Engineer: The target is a DJ-1/PfpI family protein from Gammaproteobacteria, possibly a single domain of it.

Its sequence is: MKTILIIAPEGGMLLEATGIADIFTRANQLRPADAPEPHYQVTLATTQPHHVIHGASGFKLLAEHRLCDLAPHTPFDTIMVTGRGLTEEEGDQVAQWLSQAAPYARRVVSVCGGALLLTQAG

The starting design, an 87-residue minibinder, is: SDEWKELARELIAQLPEEPREAAEEALALAEKEYEFRKANPNPNDPNGDGEFILAGFAPKGDYAVLIMVIVESDGTILVLIRVYNIN

How does it sit?

Analyst: All structures and binding effects here are predicted by computation, not measured in a laboratory. The binder lays three strands across a largely hydrophobic target surface that includes Leu15, Ile20, Ile23 and Phe24. Its second helix reaches the target's Ser110 and Cys112, while acidic binder residues around the edge meet the target's Lys2, Arg31, Arg84, Arg106 and Arg107.

Engineer: The first candidate has E51S and Y84W. The binder's loop residue Glu51 forms a salt bridge with target Arg106, and its third-strand Tyr84 rests on target Leu15. Would these substitutions leave it binding any differently?

Analyst: Yes, more strongly, in the prediction, so this becomes the parent sequence that later candidates build on. Ser51 hydrogen-bonds to Arg106, and Trp84 covers target Gly19 as well as Leu15. The larger ring may use the room beside glycine, though either substitution could be responsible.

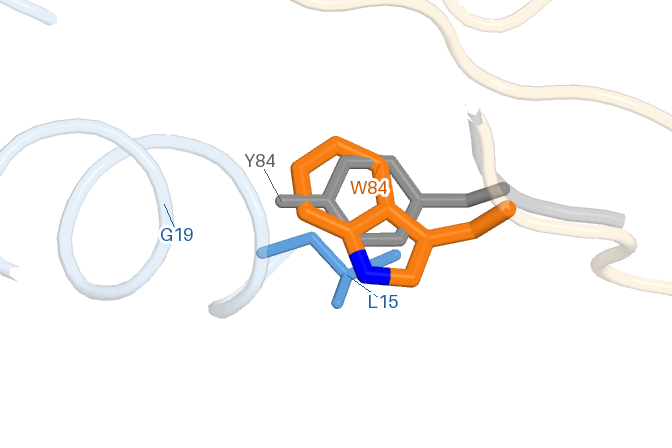
Y84W near target Leu15 and Gly19, with the old side chain gray, the new one orange and target residues blue. Here and below, any dashes link polar atoms that lie close in one sampled model; the discussion ignores those that don't recur across predictions.

Engineer: The binder's Phe57, in strand one, touches target Met13, Leu15, Glu16 and Cys112, with a backbone hydrogen bond to Arg84. Its Leu66, in strand two, lies against target Gly19, Ile20 and Ile23. Do F57M and L66S strengthen its hold?

Analyst: No, predicted binding gets far weaker, and no reliable bound arrangement emerges. Losing an aromatic ring and a leucine together probably strips too much from the hydrophobic center.

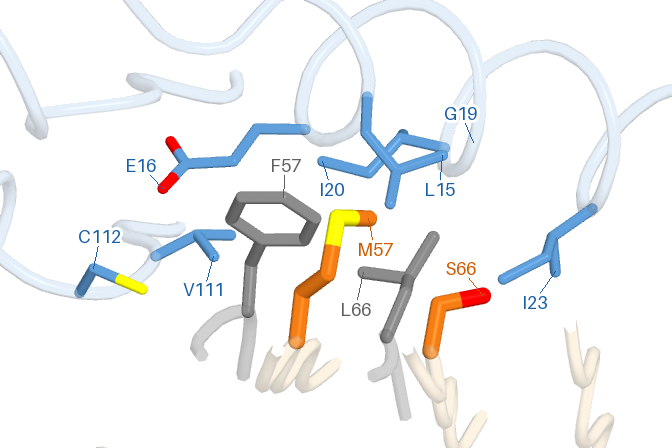
F57M and L66S with target Leu15, Glu16, Gly19, Ile20, Ile23 and Cys112.

Engineer: Take F57M with E33Y, P46A and A64V instead. On the binder, helical Glu33 hydrogen-bonds to target Ser110, loop Pro46 leans on Arg106, and second-strand Ala64 grazes Met13 and Leu15. Would this candidate lose grip?

Analyst: Yes, its modelled grip would loosen. Met57 no longer packs against target Met13 or Cys112, and Ala46 has no stable partner. Tyr33 gives up the Ser110 hydrogen bonds for one to target Val108 plus nearby packing, and Val64 meets Leu15. The gains apparently fall short of the losses. Since Met57 still docks here, L66S likely contributed to the previous result.

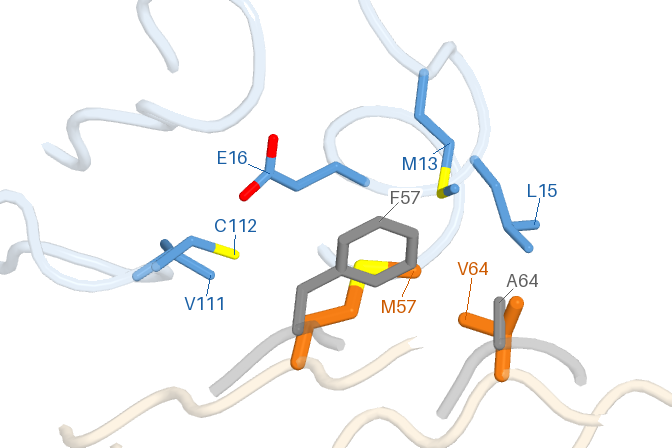
F57M and A64V with target Met13, Leu15, Glu16, Val111 and Cys112.

Engineer: Would P46W and F57W, at the binder's contacts with target Arg106 and the Leu15 patch, change binding?

Analyst: Yes, it is predicted to be much weaker, with no dependable placement on the target. Tryptophan may be too bulky for phenylalanine's site, or replacing proline may disturb the loop.

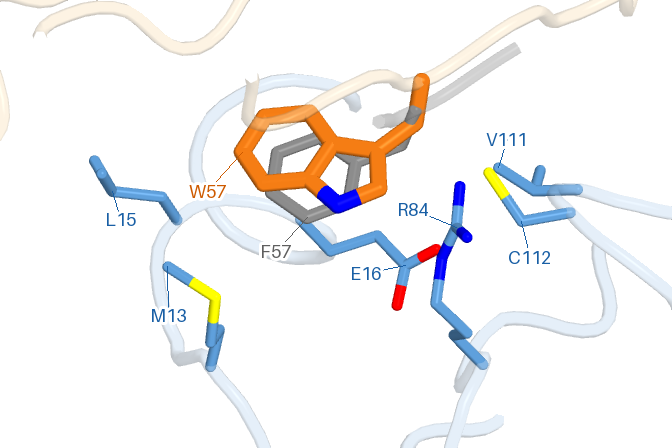
F57W with target Met13, Leu15, Glu16, Arg84, Val111 and Cys112.

Engineer: The binder's first-strand Ala58 only brushes target Arg84, and its Trp84 covers Leu15 and Gly19. Do A58V and W84Y strengthen the hold?

Analyst: No, computed binding stays roughly where it was, and the parent sequence stands. Val58 remains marginal, and Tyr84 loses Gly19. That suggests tryptophan alone does not explain the earlier gain.

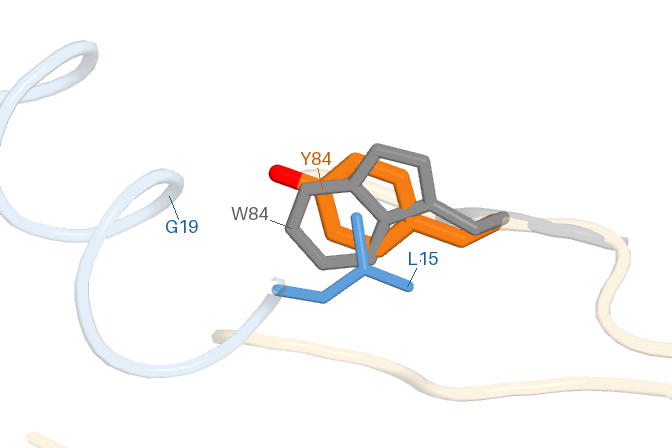
W84Y with target Leu15 and Gly19.

Engineer: Consider L29F, N44D, P46L and R82Y. The binder's helical Leu29 touches target Cys112, loop Asn44 hydrogen-bonds to the Pro103 backbone, Pro46 meets Arg106, and third-strand Arg82 lies on Ile23 near Arg26. Would it lose grip?

Analyst: Yes, its predicted grip would loosen sharply. Phe29 adds target Gly113 and Tyr82 adds Asp22, but Asp44 loses the hydrogen bond and Leu46 finds no lasting contact. The binder's helix also loses contacts at Ser110 and Leu118. Aspartate cannot normally donate a hydrogen bond as asparagine does, which may be part of the cost.

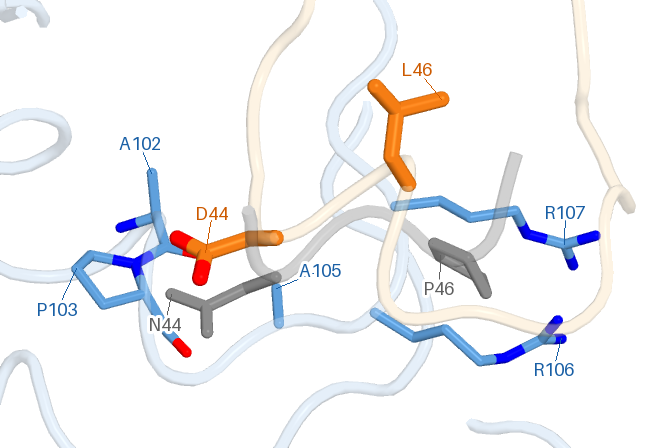
N44D and P46L with target Ala102, Pro103, Ala105, Arg106 and Arg107.

Engineer: The binder's second-strand Met68 sits on target Ile20, Ile23 and Phe24, and its third-strand Leu80 on Ile23. Would M68E and L80M leave it binding differently?

Analyst: Yes, far more weakly by prediction, and the complex has no trustworthy pose. Burying glutamate's charge against hydrophobic side chains is the likelier cause, although it is not isolated.

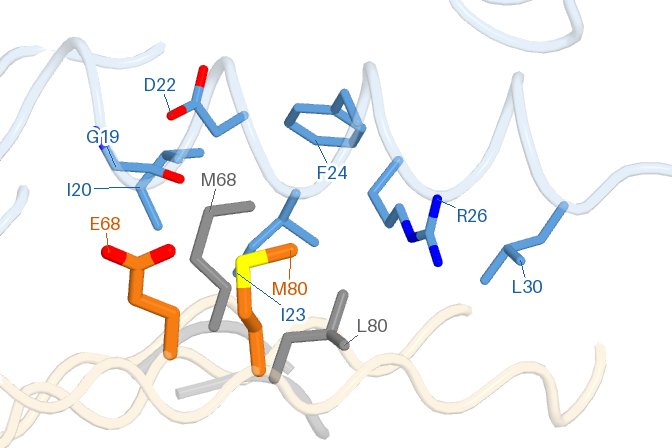
M68E and L80M with target Ile20, Ile23, Phe24, Arg26 and Leu30.

Engineer: The binder's loop residue Asn42 now scarcely reaches target Ala102. Does N42L, with L80A at the Ile23 contact, strengthen the hold?

Analyst: Yes, it strengthens predicted binding, and both substitutions enter the parent sequence. Leu42 nestles against target Arg107 and Val108, while Ala80 still touches Ile23. The binder's Asp49 also gains a salt bridge to Arg106. Leucine plausibly anchors the loop against valine and arginine's hydrocarbon stem, but the credit cannot be divided.

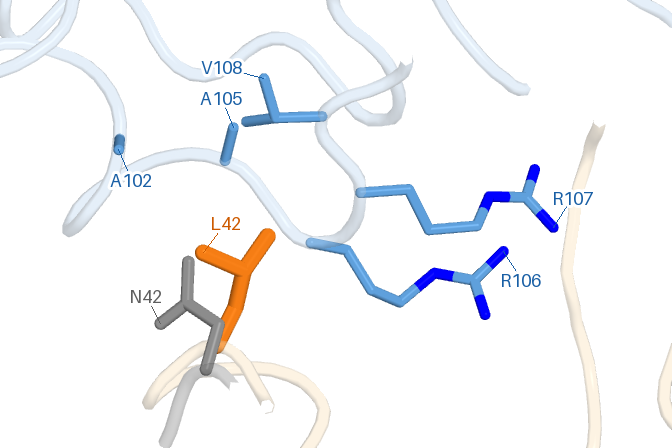
N42L with target Ala102, Ala105, Arg106, Arg107 and Val108.

Engineer: The binder's helical Tyr34 has no consistent target contact, and its first-strand Pro59 touches target Met13 and Arg84. With Y34Q and P59E, would it lose grip?

Analyst: No, its modelled grip stays about the same, so neither is kept. Gln34 remains uninvolved, and Glu59 retains Met13 without forming a salt bridge to Arg84. This edge seems tolerant.

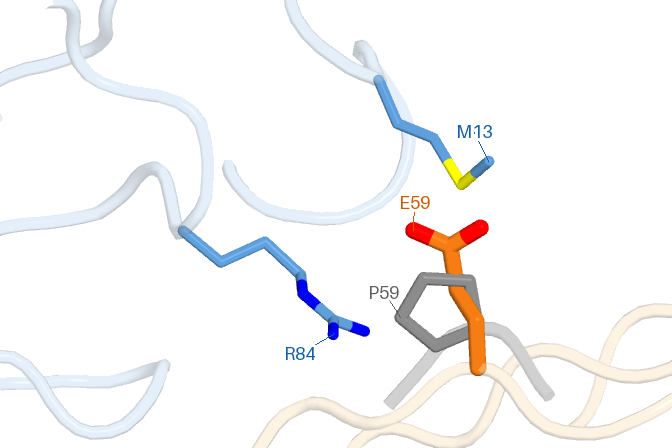
P59E with target Met13 and Arg84.

Engineer: The binder's second-strand Glu72 touches target Lys2, hydrogen-bonds to Tyr40 and pairs with Arg106 and Arg107. Its first-strand Phe52 skims Arg107. Would F52E and E72Y change binding?

Analyst: No, essentially no difference is predicted, and the parent sequence stays. Glu52 is still peripheral, while Tyr72 settles against target Arg31 and Glu37. That packing may offset the lost salt bridges.

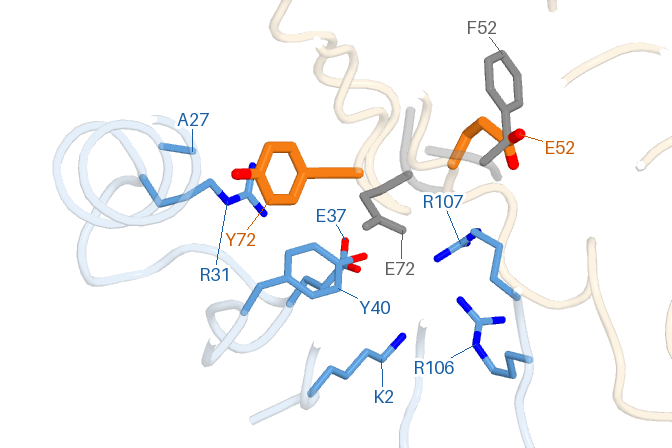
E72Y and F52E with target Lys2, Arg31, Glu37, Tyr40, Arg106 and Arg107.

Engineer: Does E72D, at that same polar cluster, strengthen the hold when joined by A64Q, where the binder's alanine grazes target Met13?

Analyst: No, computed binding gets much weaker. Gln64 packs against Met13, but Asp72 only brushes target Arg31 and Tyr40. Aspartate seems too short for glutamate's partners and lacks tyrosine's compensating surface, though Gln64 may also contribute.

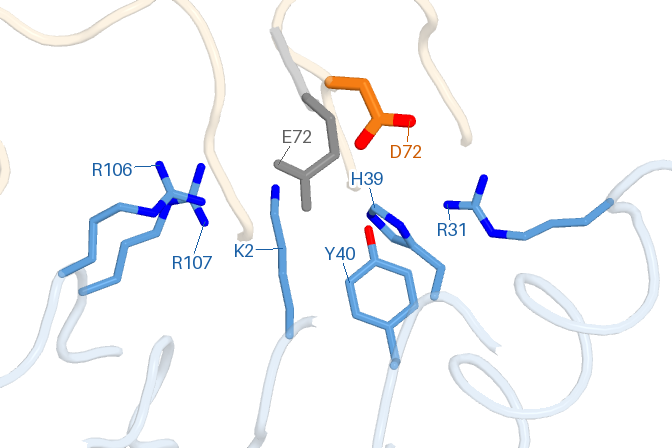
E72D with target Lys2, Arg31, His39, Tyr40, Arg106 and Arg107.

Engineer: Another candidate has R37Q, D45N, S73D and L78F. The binder's helical Arg37 hydrogen-bonds to the target's Val108 backbone. In the binder's loops, Asp45 skims target Arg106 and Ser73 has no regular partner, while third-strand Leu78 meets target Ala27. Would it lose grip?

Analyst: No, its predicted grip would tighten, making this the parent sequence. Gln37 keeps the hydrogen bond, Asn45 rests on Arg106, Asp73 just reaches that arginine, and Phe78 spans target Ala27 and Leu30. Broader hydrophobic coverage and less positive charge near the target's arginines could both help.

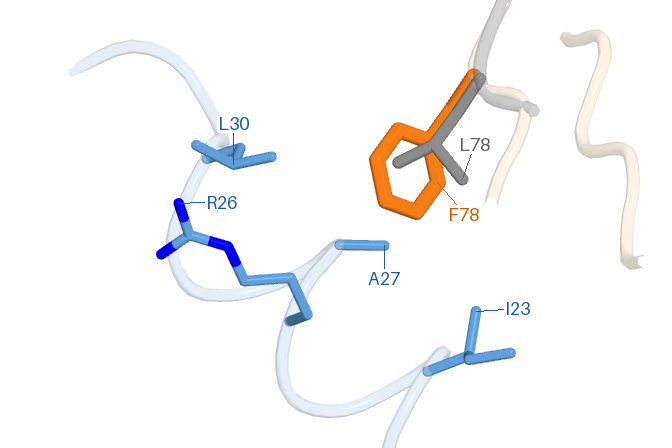
L78F with target Ile23, Arg26, Ala27 and Leu30.

Engineer: The binder's Leu66 and Met68 together cover target Gly19, Ile20, Ile23 and Phe24. Would L66H and M68V leave it binding differently?

Analyst: Yes, far more weakly in the prediction, which finds no convincing docked position. Polar histidine and short, branched valine probably fit this hydrophobic surface poorly.

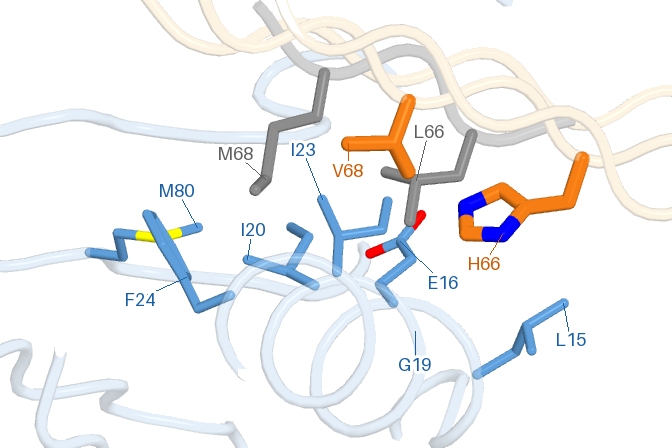
M68V and L66H with target Gly19, Ile20, Ile23, Phe24 and Met80.

Engineer: In the binder's helix, Glu33 lies on target Val109 and Ser110, hydrogen-bonding to the latter's backbone, while Phe36 now has no persistent contact. Do E33S and F36S strengthen the hold?

Analyst: No, modelled binding stays roughly level, and neither is retained. Ser33 only grazes those partners, and Ser36 grazes target Leu118. These helix contacts appear dispensable.

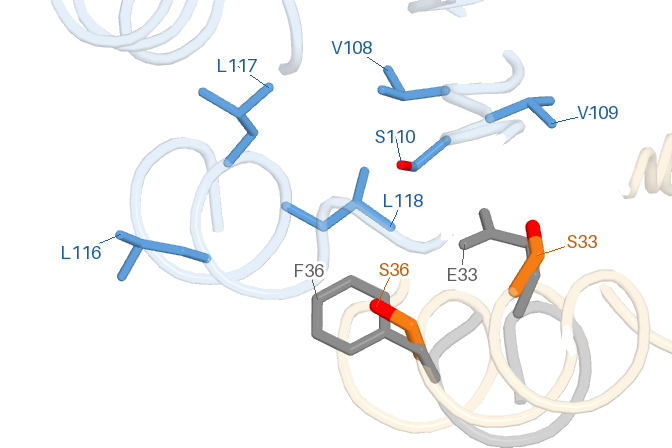
E33S and F36S with target Val108, Val109, Ser110 and Leu118.

Engineer: Take N45D, S51E, V71H and W84Y. The binder's Asn45 touches target Arg106, Ser51 hydrogen-bonds to Arg106 and Arg107, second-strand Val71 skims Arg107, and Trp84 covers Leu15 and Gly19. Would it lose grip?

Analyst: Yes, its grip is expected to loosen. Asp45 keeps its contact and Glu51 forms salt bridges with target Lys2, Arg106 and Arg107, but His71 loses touch and Tyr84 drops Gly19. Binder Phe57 also loses Leu15, and Gln37 its hydrogen bond. The added charge pairs apparently do not repay those losses.

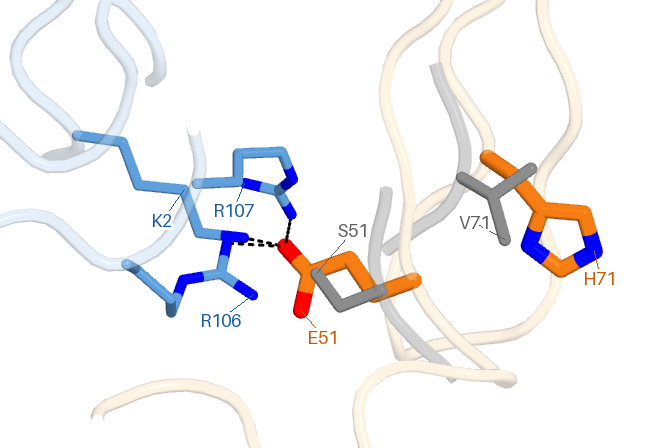
S51E and V71H with target Lys2, Arg106 and Arg107.

Engineer: Would S51E with E33M, M68F and D74Q change binding? The binder's Glu33 meets target Ser110, Met68 covers the Phe24 patch, and loop Asp74 pairs with Arg31.

Analyst: Yes, it is predicted to bind more weakly. Glu51 pairs with target Arg106 and Phe68 adds target Met80, but Met33 packs without a hydrogen bond and Gln74 loses Arg31. Those polar losses may matter, as may Glu51 itself.

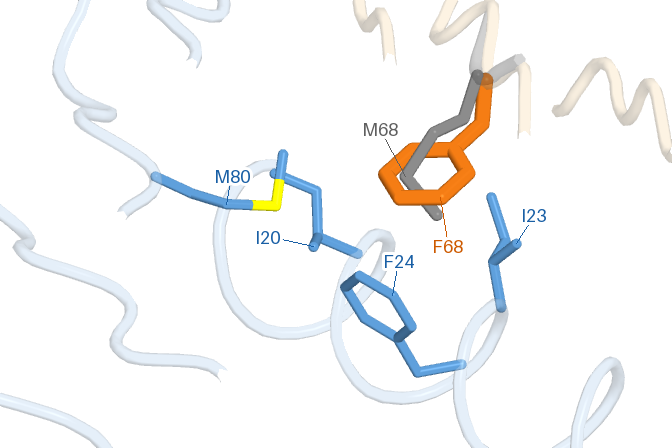
M68F with target Ile20, Ile23, Phe24 and Met80.

Engineer: The binder's helical Glu25 forms a salt bridge with target Arg84, and its Leu66 sits on Gly19, Ile20 and Ile23. Do E25R and L66F strengthen the hold?

Analyst: No, computed binding gets far weaker, with no credible pose. Arg25 would face another positive charge, and phenylalanine may crowd leucine's site. Either could be responsible.

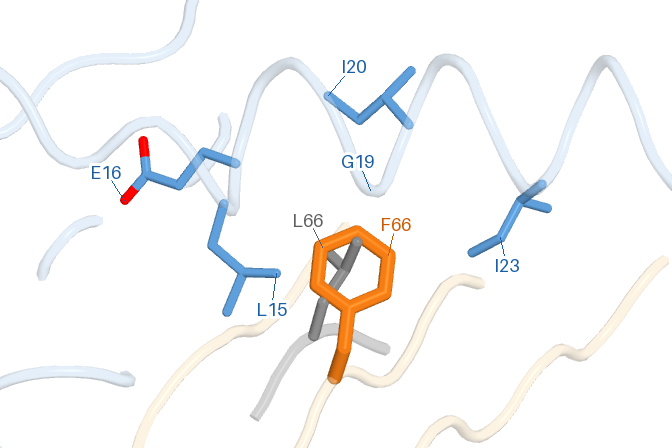
L66F with target Leu15, Glu16, Gly19, Ile20 and Ile23.

Engineer: The binder's Glu33 contacts target Val109 and Ser110, and its first-strand Leu54 just reaches Val109. With E33N and L54F, would it lose grip?

Analyst: Yes, its modelled grip would loosen. Asn33 keeps the Ser110 backbone bond and Phe54 stays marginal, while binder Gln37 and Ile53 lose their contacts with target Val108 and Val109. Serine was tolerated at 33, so Phe54 may be unsettling its neighbors, but the contacts do not establish that.

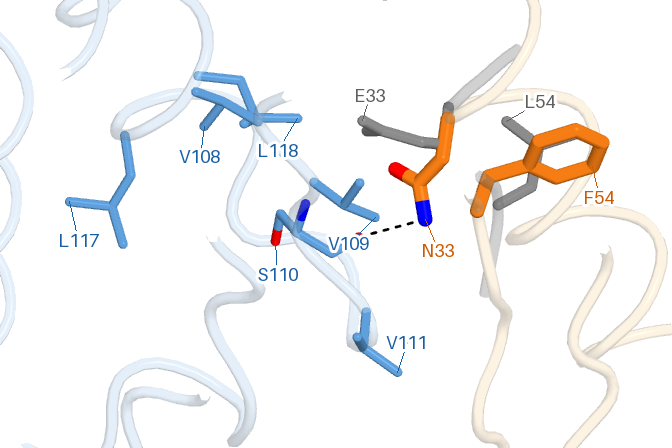
E33N and L54F with target Val108, Val109, Ser110, Val111 and Leu118.

Engineer: Which design comes out best overall?

Analyst: The one carrying R37Q, N42L, D45N, E51S, S73D, L78F, L80A and Y84W. It has a confidently modelled interface and is predicted to bind far better than the starting design.

Its sequence is: SDEWKELARELIAQLPEEPREAAEEALALAEKEYEFQKANPLPNNPNGDGSFILAGFAPKGDYAVLIMVIVEDDGTIFVAIRVWNIN

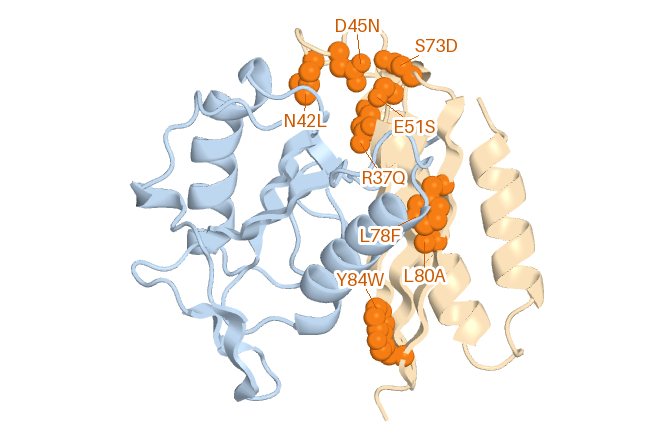
The final complex, with the target pale blue, the binder pale orange and side chains that differ from the start as orange spheres.

Engineer: What does this target want from a binder?

Analyst: The predictions favor a closely fitted hydrophobic center, with binder Phe57, Leu66 and Met68 covering the target from Met13 to Phe24, supported by Ile53 and Ile70. Every candidate altering 57, 66 or 68 fares worse in prediction, though always alongside other substitutions. Around that center, the predictions favor binder Leu42 against target Arg107 and Val108, Phe78 over Ala27 and Leu30, a small residue at 80, and an aromatic ring at 84 over Leu15.

At the target's positively charged rim, they favor serine at binder position 51, an asparagine at 44 that can donate to the backbone, and acids at 25, 72 and 74, although tyrosine appears tolerable at 72. The predictions argue against polar or differently sized side chains in the center, replacing binder Pro46, shortening Glu72 to aspartate, placing arginine opposite target Arg84, and assuming that extra salt bridges will improve predicted binding.